# Mutations in a minibinder against an Anabaena PilT domain protein

The modeled binder covered a surface formed by the target's N-terminal strand, the helices flanking it and a loop near its C-terminal end. The target was the PilT protein domain protein from Anabaena, possibly a single domain of it, and the binder had 64 residues. Nothing was assayed: all structures and effects on binding were predicted by a model.

Target sequence: MKYLLDTCVISEYVKKQPNQQVINWIDEQKESSLFISIITIAEIKKGIVKIEKSQPSRYQKLEQWLQKLAQRFKNRTLPLNENILDTWAKICGQSEAQGKKLPIMDSLIAATASAPPKNRKAKLRGG

Starting binder: QPSSEYVALFIPRGKSEDTFVLLFKVLVKFLPKEDLREIIKLFKLGSQGSKKMLKEIEKVRKEL

The two are predicted to dock like this:
């Protein structure tokens, strides 16, 4: 099974009081089964930029951690694409029609995991 | 079965418990039944032992 880790999950590794149960579960998985979204990289960069002036020591620590994270997931960082955004529109449209709004970043990560591999199937049959 | 290639792991850190539960309810309605066992497992893990969130997840599981 392939697992997409939301930004908050992967960030547990650098929290002051991490949830050890979550960390232990991630550490037990095959590395090849763990994925992140390009959105997760962007969210972490945004958080790092936000604290550059107010927390310069933590800024440097998190920058180094992000560099290691990006290298670790070099081939396991999922992009956004039209298929994912179509899935996102369906998820969010259905929820909002019922008066419930998901935060945009959570819904984009959910859509990334839930999207069918549409573009990879476009050429499956010679016909 | 081929409709989802990945299962996402979320935790409530940085979001409300209501948002975490809403995300679960939306995903179990959207995803095919063969994916639900793993979704339920990961949301139980992500609840981090919260009795409130585990009760909500179990309530939804019983309706499936």
């Amino acid at each position: 099974m392939k697992y997409l880790l939301d930004t908050c999950v992967i960030s547990e590794y650098v929290k002051k009081q991490p949830n050890q149960q979550v960390i232990n579960w991630i550490d037990e998985q095959k590395e090849s089964s763990l994925f992140i979204s390009i959105i997760t990289i962007a969210e972490i960069k945004k958080g790092i930029v936000k604290i550059e002036k107010s927390q310069p020591s933590r800024y440097q620590k998190l920058e180094q951690w992000l560099q290691k994270l990006a290298q670790r997931f070099k081939n396991r960082t999922l992009p956004l694409n039209e298929n994912i955004l179509d899935t996102w529109a369906k998820i969010c449209g259905q929820s909002e029609a019922q008066g419930k709004k998901l935060p945009i970043m959570d819904s984009l990560i959910a859509a990334t995991a839930s999207a069918p591999p549409k573009n990879r199937k476009a050429k499956l049959r010679g016909g | 079965q081929p409709s989802s290639e990945y299962v996402a792991l979320f935790i409530p850190r940085g979001k409300s418990e209501d948002t975490f539960v809403l995300l679960f309810k939306v995903l179990v309605k959207f995803l095919p039944k063969e994916d639900l066992r793993e979704i339920i497992k990961l949301f139980k893990l992500g609840s981090q032992g919260s009795k409130k969130m585990l009760k909500e997840i179990e309530k939804v599981r019983k309706e499936l």

Binder V7 and L9 formed a short strand that paired through backbone hydrogen bonds with target K2, L4 and D6. The next binder loop lay across the target's acidic D6, E12 and D106. The binder's first helix covered target L102 and A110, and its second covered target Y3 and W25. Each mutant was made from the best design so far, the incumbent, and compared with it. All mutations refer to the binder.

Mutant 1. Bearing L9K/R13Y, the binder was predicted to bind much less strongly. L9 had rested against target L5, V9 and W25, a hydrophobic patch poorly suited to a charge. The pose shifted, and the lysine lay against target M1 and Y3, without the backbone bond to D6. Tyrosine at loop position 13 gained packing and hydrogen-bonded to target E12, but could not reproduce arginine's salt bridge.

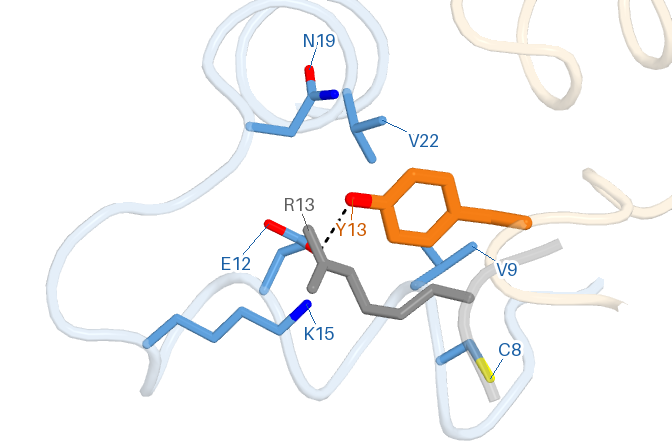
R13Y near target V9, E12, N19 and V22, with the old binder laid onto the new pose, the old side chain gray, the new one orange and target residues blue. Each close-up shows one of several predicted models, with close polar atoms joined by dashes; the text follows the consensus of the predictions, so the two can differ.

Mutant 2. Taken as a pair, F10H/L31W appeared to strongly disfavor binding in the model. F10, just past the strand, had contacted target D6, D106, I109 and A110. The more polar histidine hydrogen-bonded to D6 but lost the other three, and binder K15 lost its salt bridge to D6. Tryptophan at loop position 31 only grazed target A113 and S114, so its bulk probably added little.

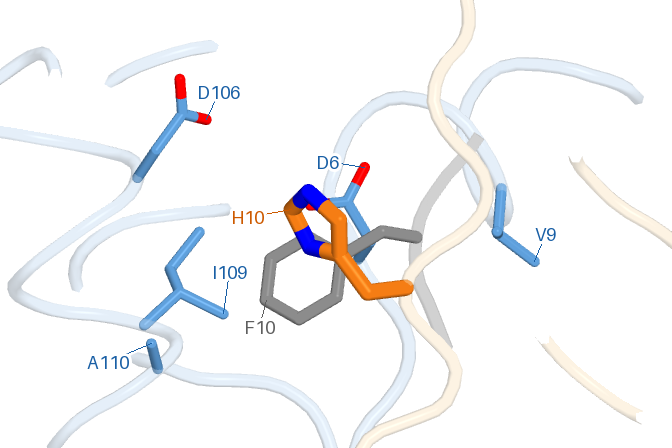
F10H with target D6, D106, I109 and A110.

Mutant 3. For P2S/I11F, the prediction was weaker binding than the incumbent's. Position 2 had no stable contact either way. Phenylalanine at loop position 11 kept target V9, E12 and V22 but lost C8, and binder R13 stopped packing against E12. The ring may have been too large for this site.

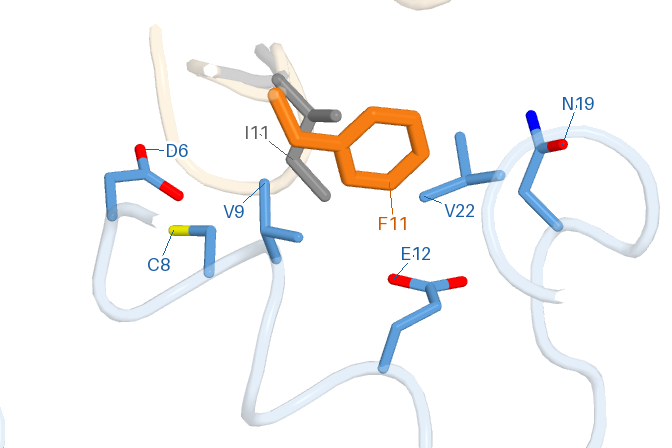
I11F with target C8, V9, E12 and V22.

Mutant 4. When Y6H/K29N/F30E/L45I was modeled, the complex was destabilized. Histidine at loop position 6 lost target A113, and isoleucine in the second helix kept target W25 but lost Q21. In the first helix, position 29 remained peripheral, while glutamate at 30 traded contacts with target T87 and S114 for a salt bridge to K90. That charge pair apparently did not offset the reduced packing.

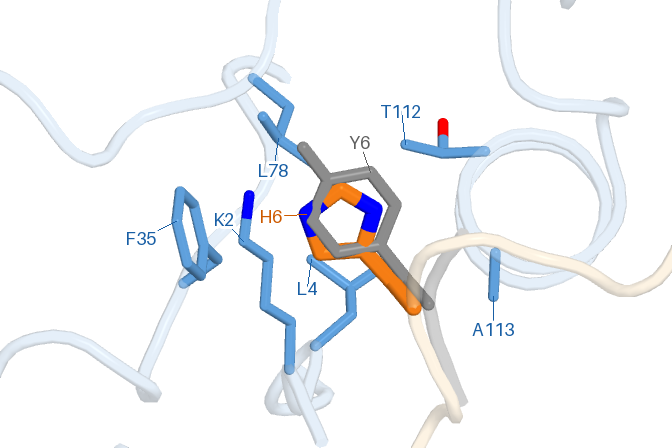
Y6H with target K2, F35, L78 and A113.

Mutant 5. With R13K/Q48W, the binder was expected to bind far less strongly, and no reliable pose emerged. R13 had both paired with target E12 and hydrogen-bonded to the backbone of Q17. Lysine keeps the charge but lacks the branched guanidinium group that can serve two partners. Tryptophan also added bulk where loop residue Q48 had met target N19, so either mutation could have been responsible.

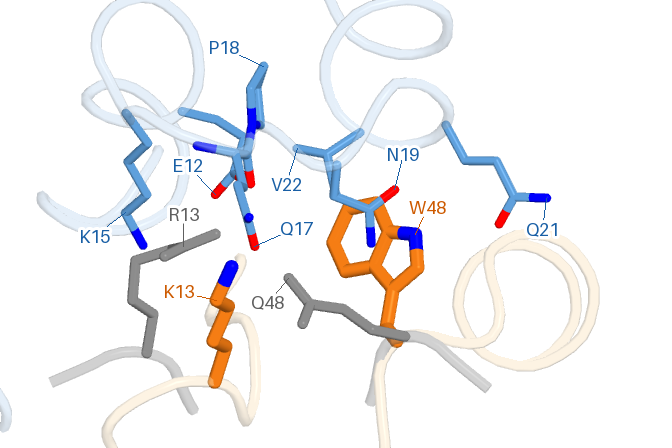
R13K/Q48W with target E12, Q17 and N19.

Mutant 6. Together, L9F/L23W appeared highly unfavorable to modeled binding. Phenylalanine preserved the strand pairing and added target V22. Tryptophan in the first helix extended from target L102 to D106, S107 and A110. Although binder R13 lost its packing on target E12, the contacts did not explain so large a decline.

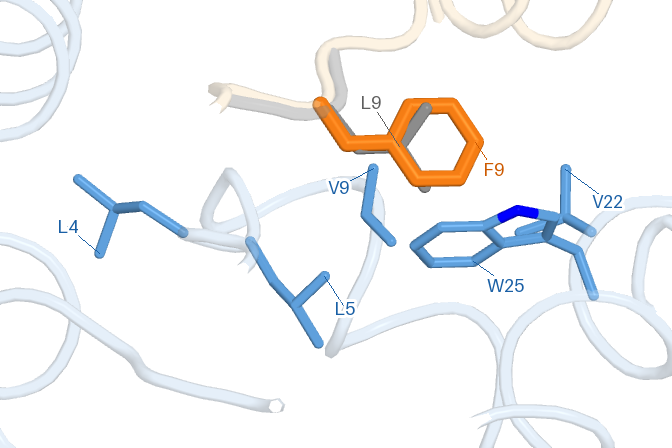
L9F with target L5, V9, V22 and W25.

Mutant 7. The call for L9A/E38Q/L45P/Q48H was sharply weakened predicted binding, with no dependable pose. L9 and L45 had both covered target W25; alanine offers little surface, and proline tends to break a helix. The mutant also altered E38, which had hydrogen-bonded to target Y3, and Q48 beside target N19. These effects could not be separated.

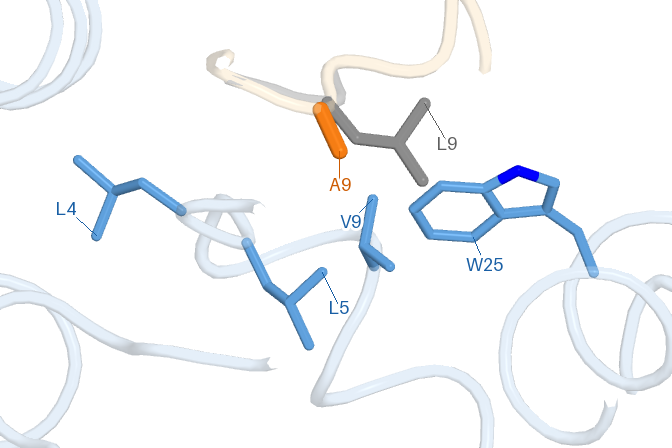
L9A with target L5, V9 and W25.

Mutant 8. Modeling Y6Q/V7Y/L9Q/L27A greatly destabilized the complex and left its arrangement uncertain. Polar glutamines replaced the residues covering target F35 and L78 on one side of the strand and V9 and W25 on the other. Position 7 grew beside target M1, and position 27 shrank over target A110. Loss of hydrophobic packing was a plausible cause.

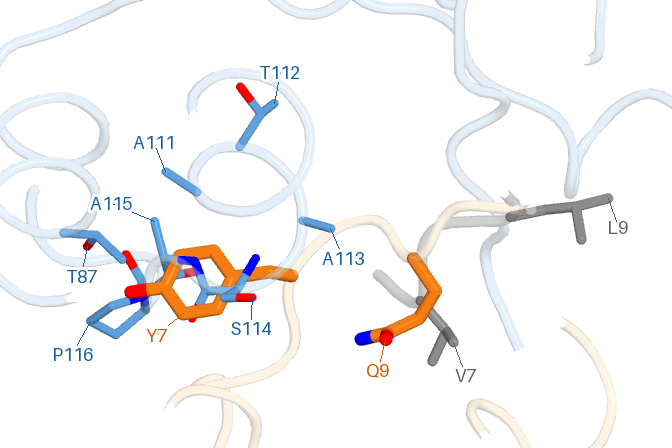
V7Y/L9Q, with the mutant laid onto the earlier design's pose and target T87 and A111 through P116 drawn.

Mutant 9. Carrying V7M/R13A, the binder was predicted to bind much more weakly. Methionine added contact with target Y3, but the strand lost its backbone bonds to target K2 and D6. Alanine retained none of arginine's contacts with target E12, K15 and Q17. New contacts from binder K29 and D35 apparently did not compensate.

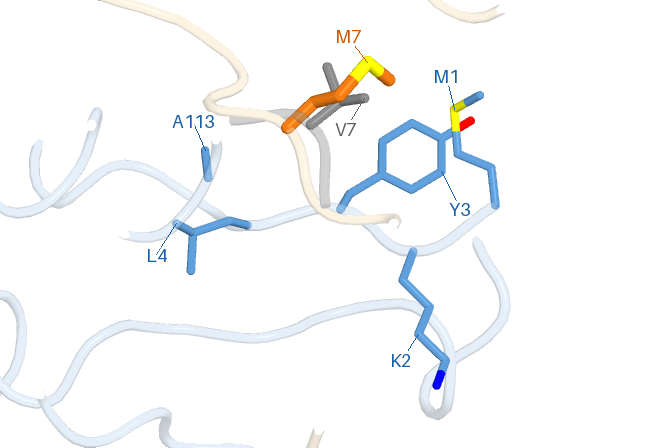
V7M with target M1, K2, Y3 and L4.

Mutant 10. In combination, Y6I/R13Y appeared to disfavor binding heavily in the model. Isoleucine only brushed the surface that the Y6 ring had covered, and lost target F35. Tyrosine at 13 lay against target N19 and V22, leaving E12 without its salt bridge. Between them, binder L9 lost target L5, V9 and the bond to D6, suggesting that the strand depended on its flanking residues.

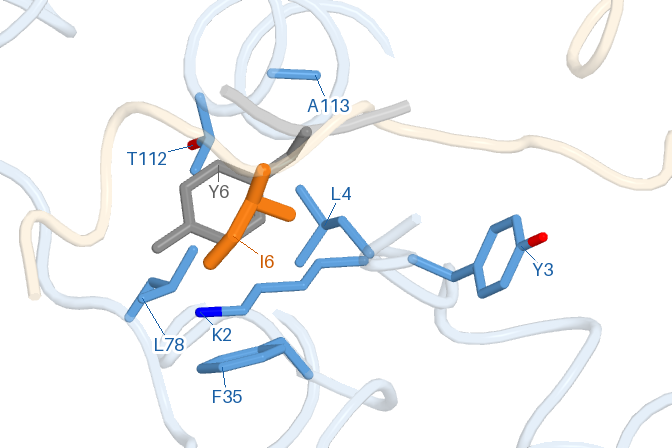
Y6I with target K2, F35, L78 and A113.

Mutant 11. For E5W/Y6F/V7W/I11H, computed binding fell far below the incumbent's. The pose shifted and the strand changed register: F6 took over the backbone bonds to target K2 and L4, W5 occupied the former Y6 site, and W7 occupied much of the F10 site. Binder L9 lost its pairing, H11 had no stable contact, and the salt bridge from E5 to target K2 was gone. Filling the same sites with other aromatic residues was apparently insufficient.

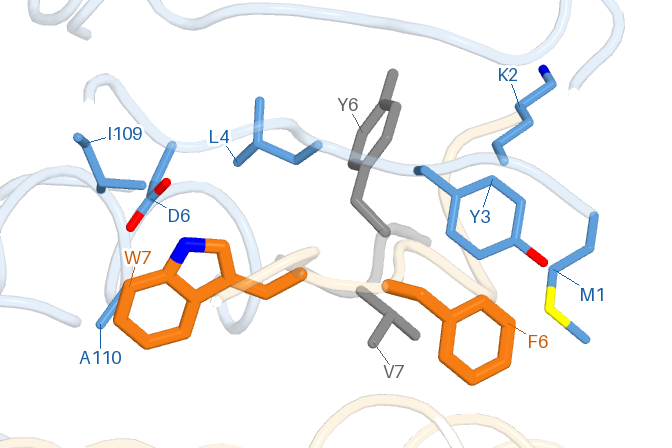
V7W/Y6F with target K2, L4, I109 and A110.

Mutant 12. When P2S/K29N/G46A/M53L was modeled, the complex was stabilized, and this mutant became the incumbent. Positions 2 and 53 had no stable target contact, and position 29 still only grazed target Q98. Alanine at 46 lightly touched target N19 and V22, and binder L9 gained target I26. Alanine favors helices more than glycine does and may have steadied the second helix, but no mutation was isolated and the contacts changed little.

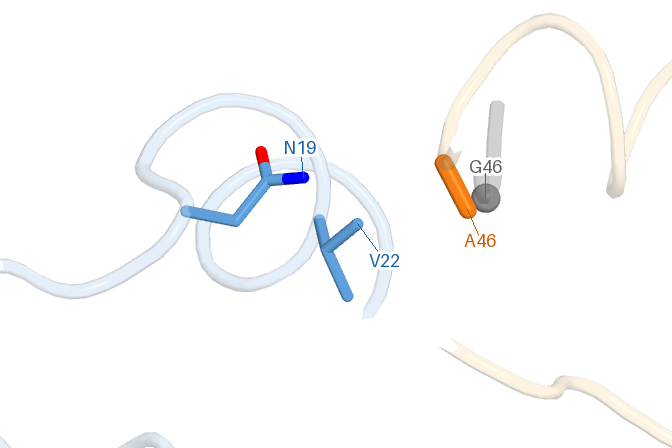
G46A with target N19 and V22.

Mutant 13. Bearing F10R/L22W, the binder was predicted to bind far less strongly, and could not be placed with confidence. Arginine might have suited the nearby target D6, but it removed the ring covering target I109 and A110. Tryptophan enlarged a first-helix residue that had fitted against target K100 and L102. Either change could have disrupted the fit.

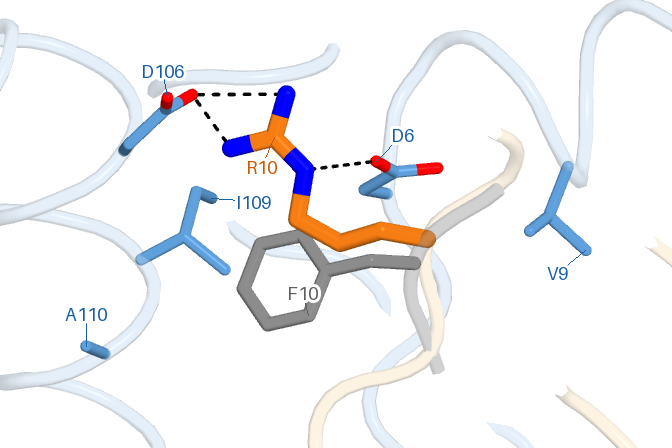
F10R with target D6, D106, I109 and A110.

Mutant 14. Taken together, E5V/L45Q appeared to disfavor binding in the model. Valine exchanged the salt bridge with target K2 for contact with P117. L45 had covered target Q21, V22 and W25, whereas polar glutamine scarcely reached W25. Binder L9 also lost target I26, consistent with looser packing around this patch.

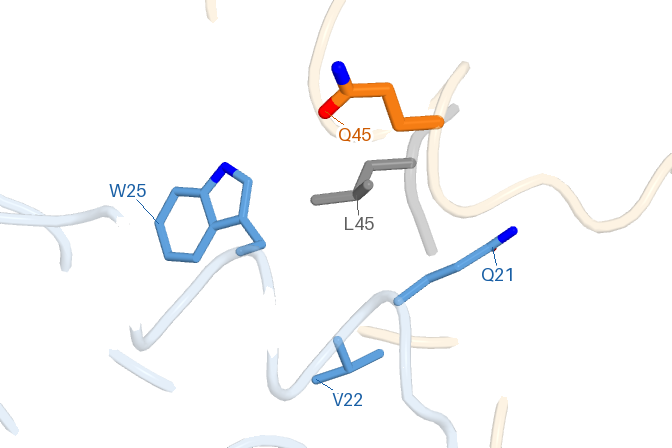
L45Q with target Q21, V22 and W25.

Mutant 15. For I11V/L31N, predicted binding improved, and both mutations were carried into the new incumbent. Valine kept target C8, V9 and V22 while giving up E12, a charged partner of little likely value to an aliphatic side chain. Asparagine kept the contact with target S114 and added a hydrogen bond, a sensible match for serine. Binder F10 gained target D106, and F30 exchanged target S114 for Q94. Neither mutation was tested alone.

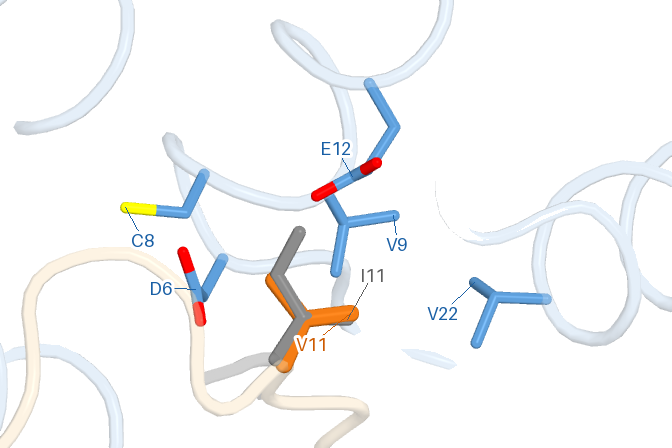
I11V with target C8, V9, E12 and V22.

Mutant 16. Modeled with V7I/A8V/R13K/D35E, the complex was strongly destabilized. The larger strand residues added packing on target Y3 and L4, and position 35 lost only a marginal contact with target M1. Lysine at 13, however, held none of arginine's contacts with target E12, K15 or Q17. This was the likeliest cause, since every mutant that replaced R13 fared much worse, though always alongside other changes.

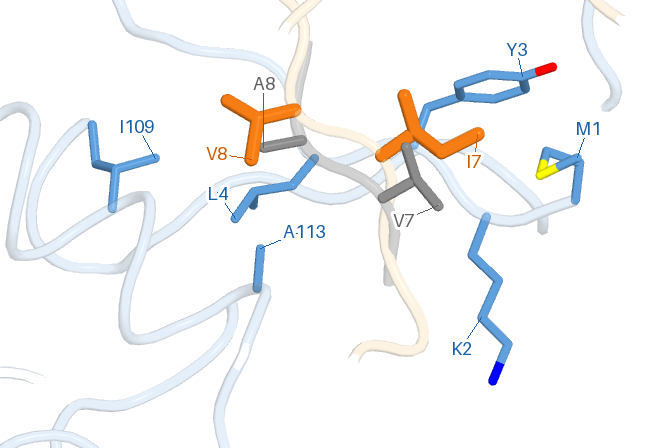
V7I/A8V with target M1, Y3, L4 and A113.

Mutant 17. With V11F/K15R, the binder was expected to bind less strongly. Arginine kept both salt bridges to target D6 and D106 but no longer packed against D106. Phenylalanine lost target C8 and V9 and lay toward E12 and N19. As in mutant 3, binder R13 lost its packing on target E12, again suggesting crowding by the ring.

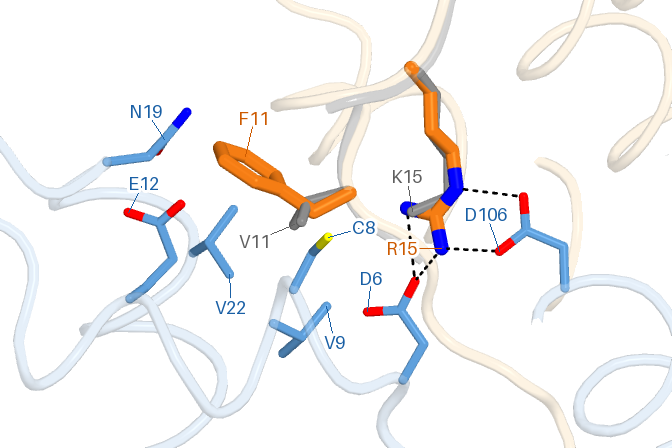
V11F/K15R with target D6, C8, V9, E12 and D106.

The best design overall was mutant 15, which carried P2S/I11V/K29N/L31N/G46A/M53L relative to the start. Its predicted binding was far better than the starting binder's, and its modeled interface was confident.

Final binder: QSSSEYVALFVPRGKSEDTFVLLFKVLVNFNPKEDLREIIKLFKLASQGSKKLLKEIEKVRKEL

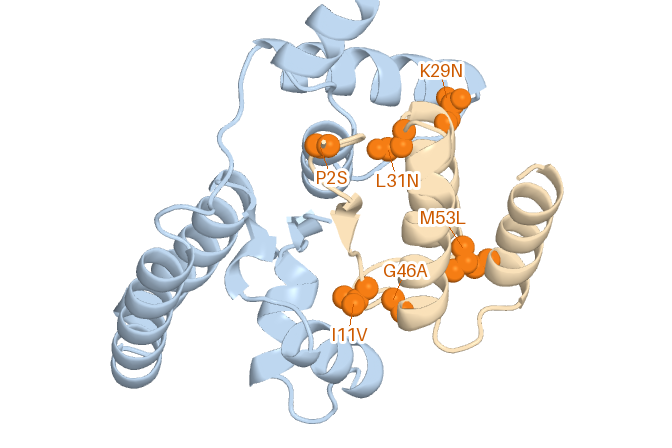
The whole final complex, with the target pale blue, the binder pale orange and side chains that differ from the start as orange spheres.

Because mutations always came in groups, the preferences at single positions remained inferences. The predictions favored a binder strand held in register with target K2, L4 and D6, with valine at 7 and leucine at 9 against target L5, V9 and W25. Around it, they favored tyrosine at 6 over target F35 and L78, phenylalanine at 10 over target I109 and A110, and a small branched residue at 11 against target C8, V9 and V22. The preferred charges were arginine at 13 for target E12 and the Q17 backbone, lysine at 15 for target D6 and D106, and glutamate at 5 for target K2.

In and beside the helices, the predictions favored leucines at 22 and 23 on target L102, leucine at 45 on target W25, phenylalanine at 30 on target I91 and asparagine at 31 for target S114. They disfavored designs that replaced R13, even with lysine, put polar residues at 6, 9, 10 or 45, or placed large rings at 9, 11, 22 or 23, even where these added contacts.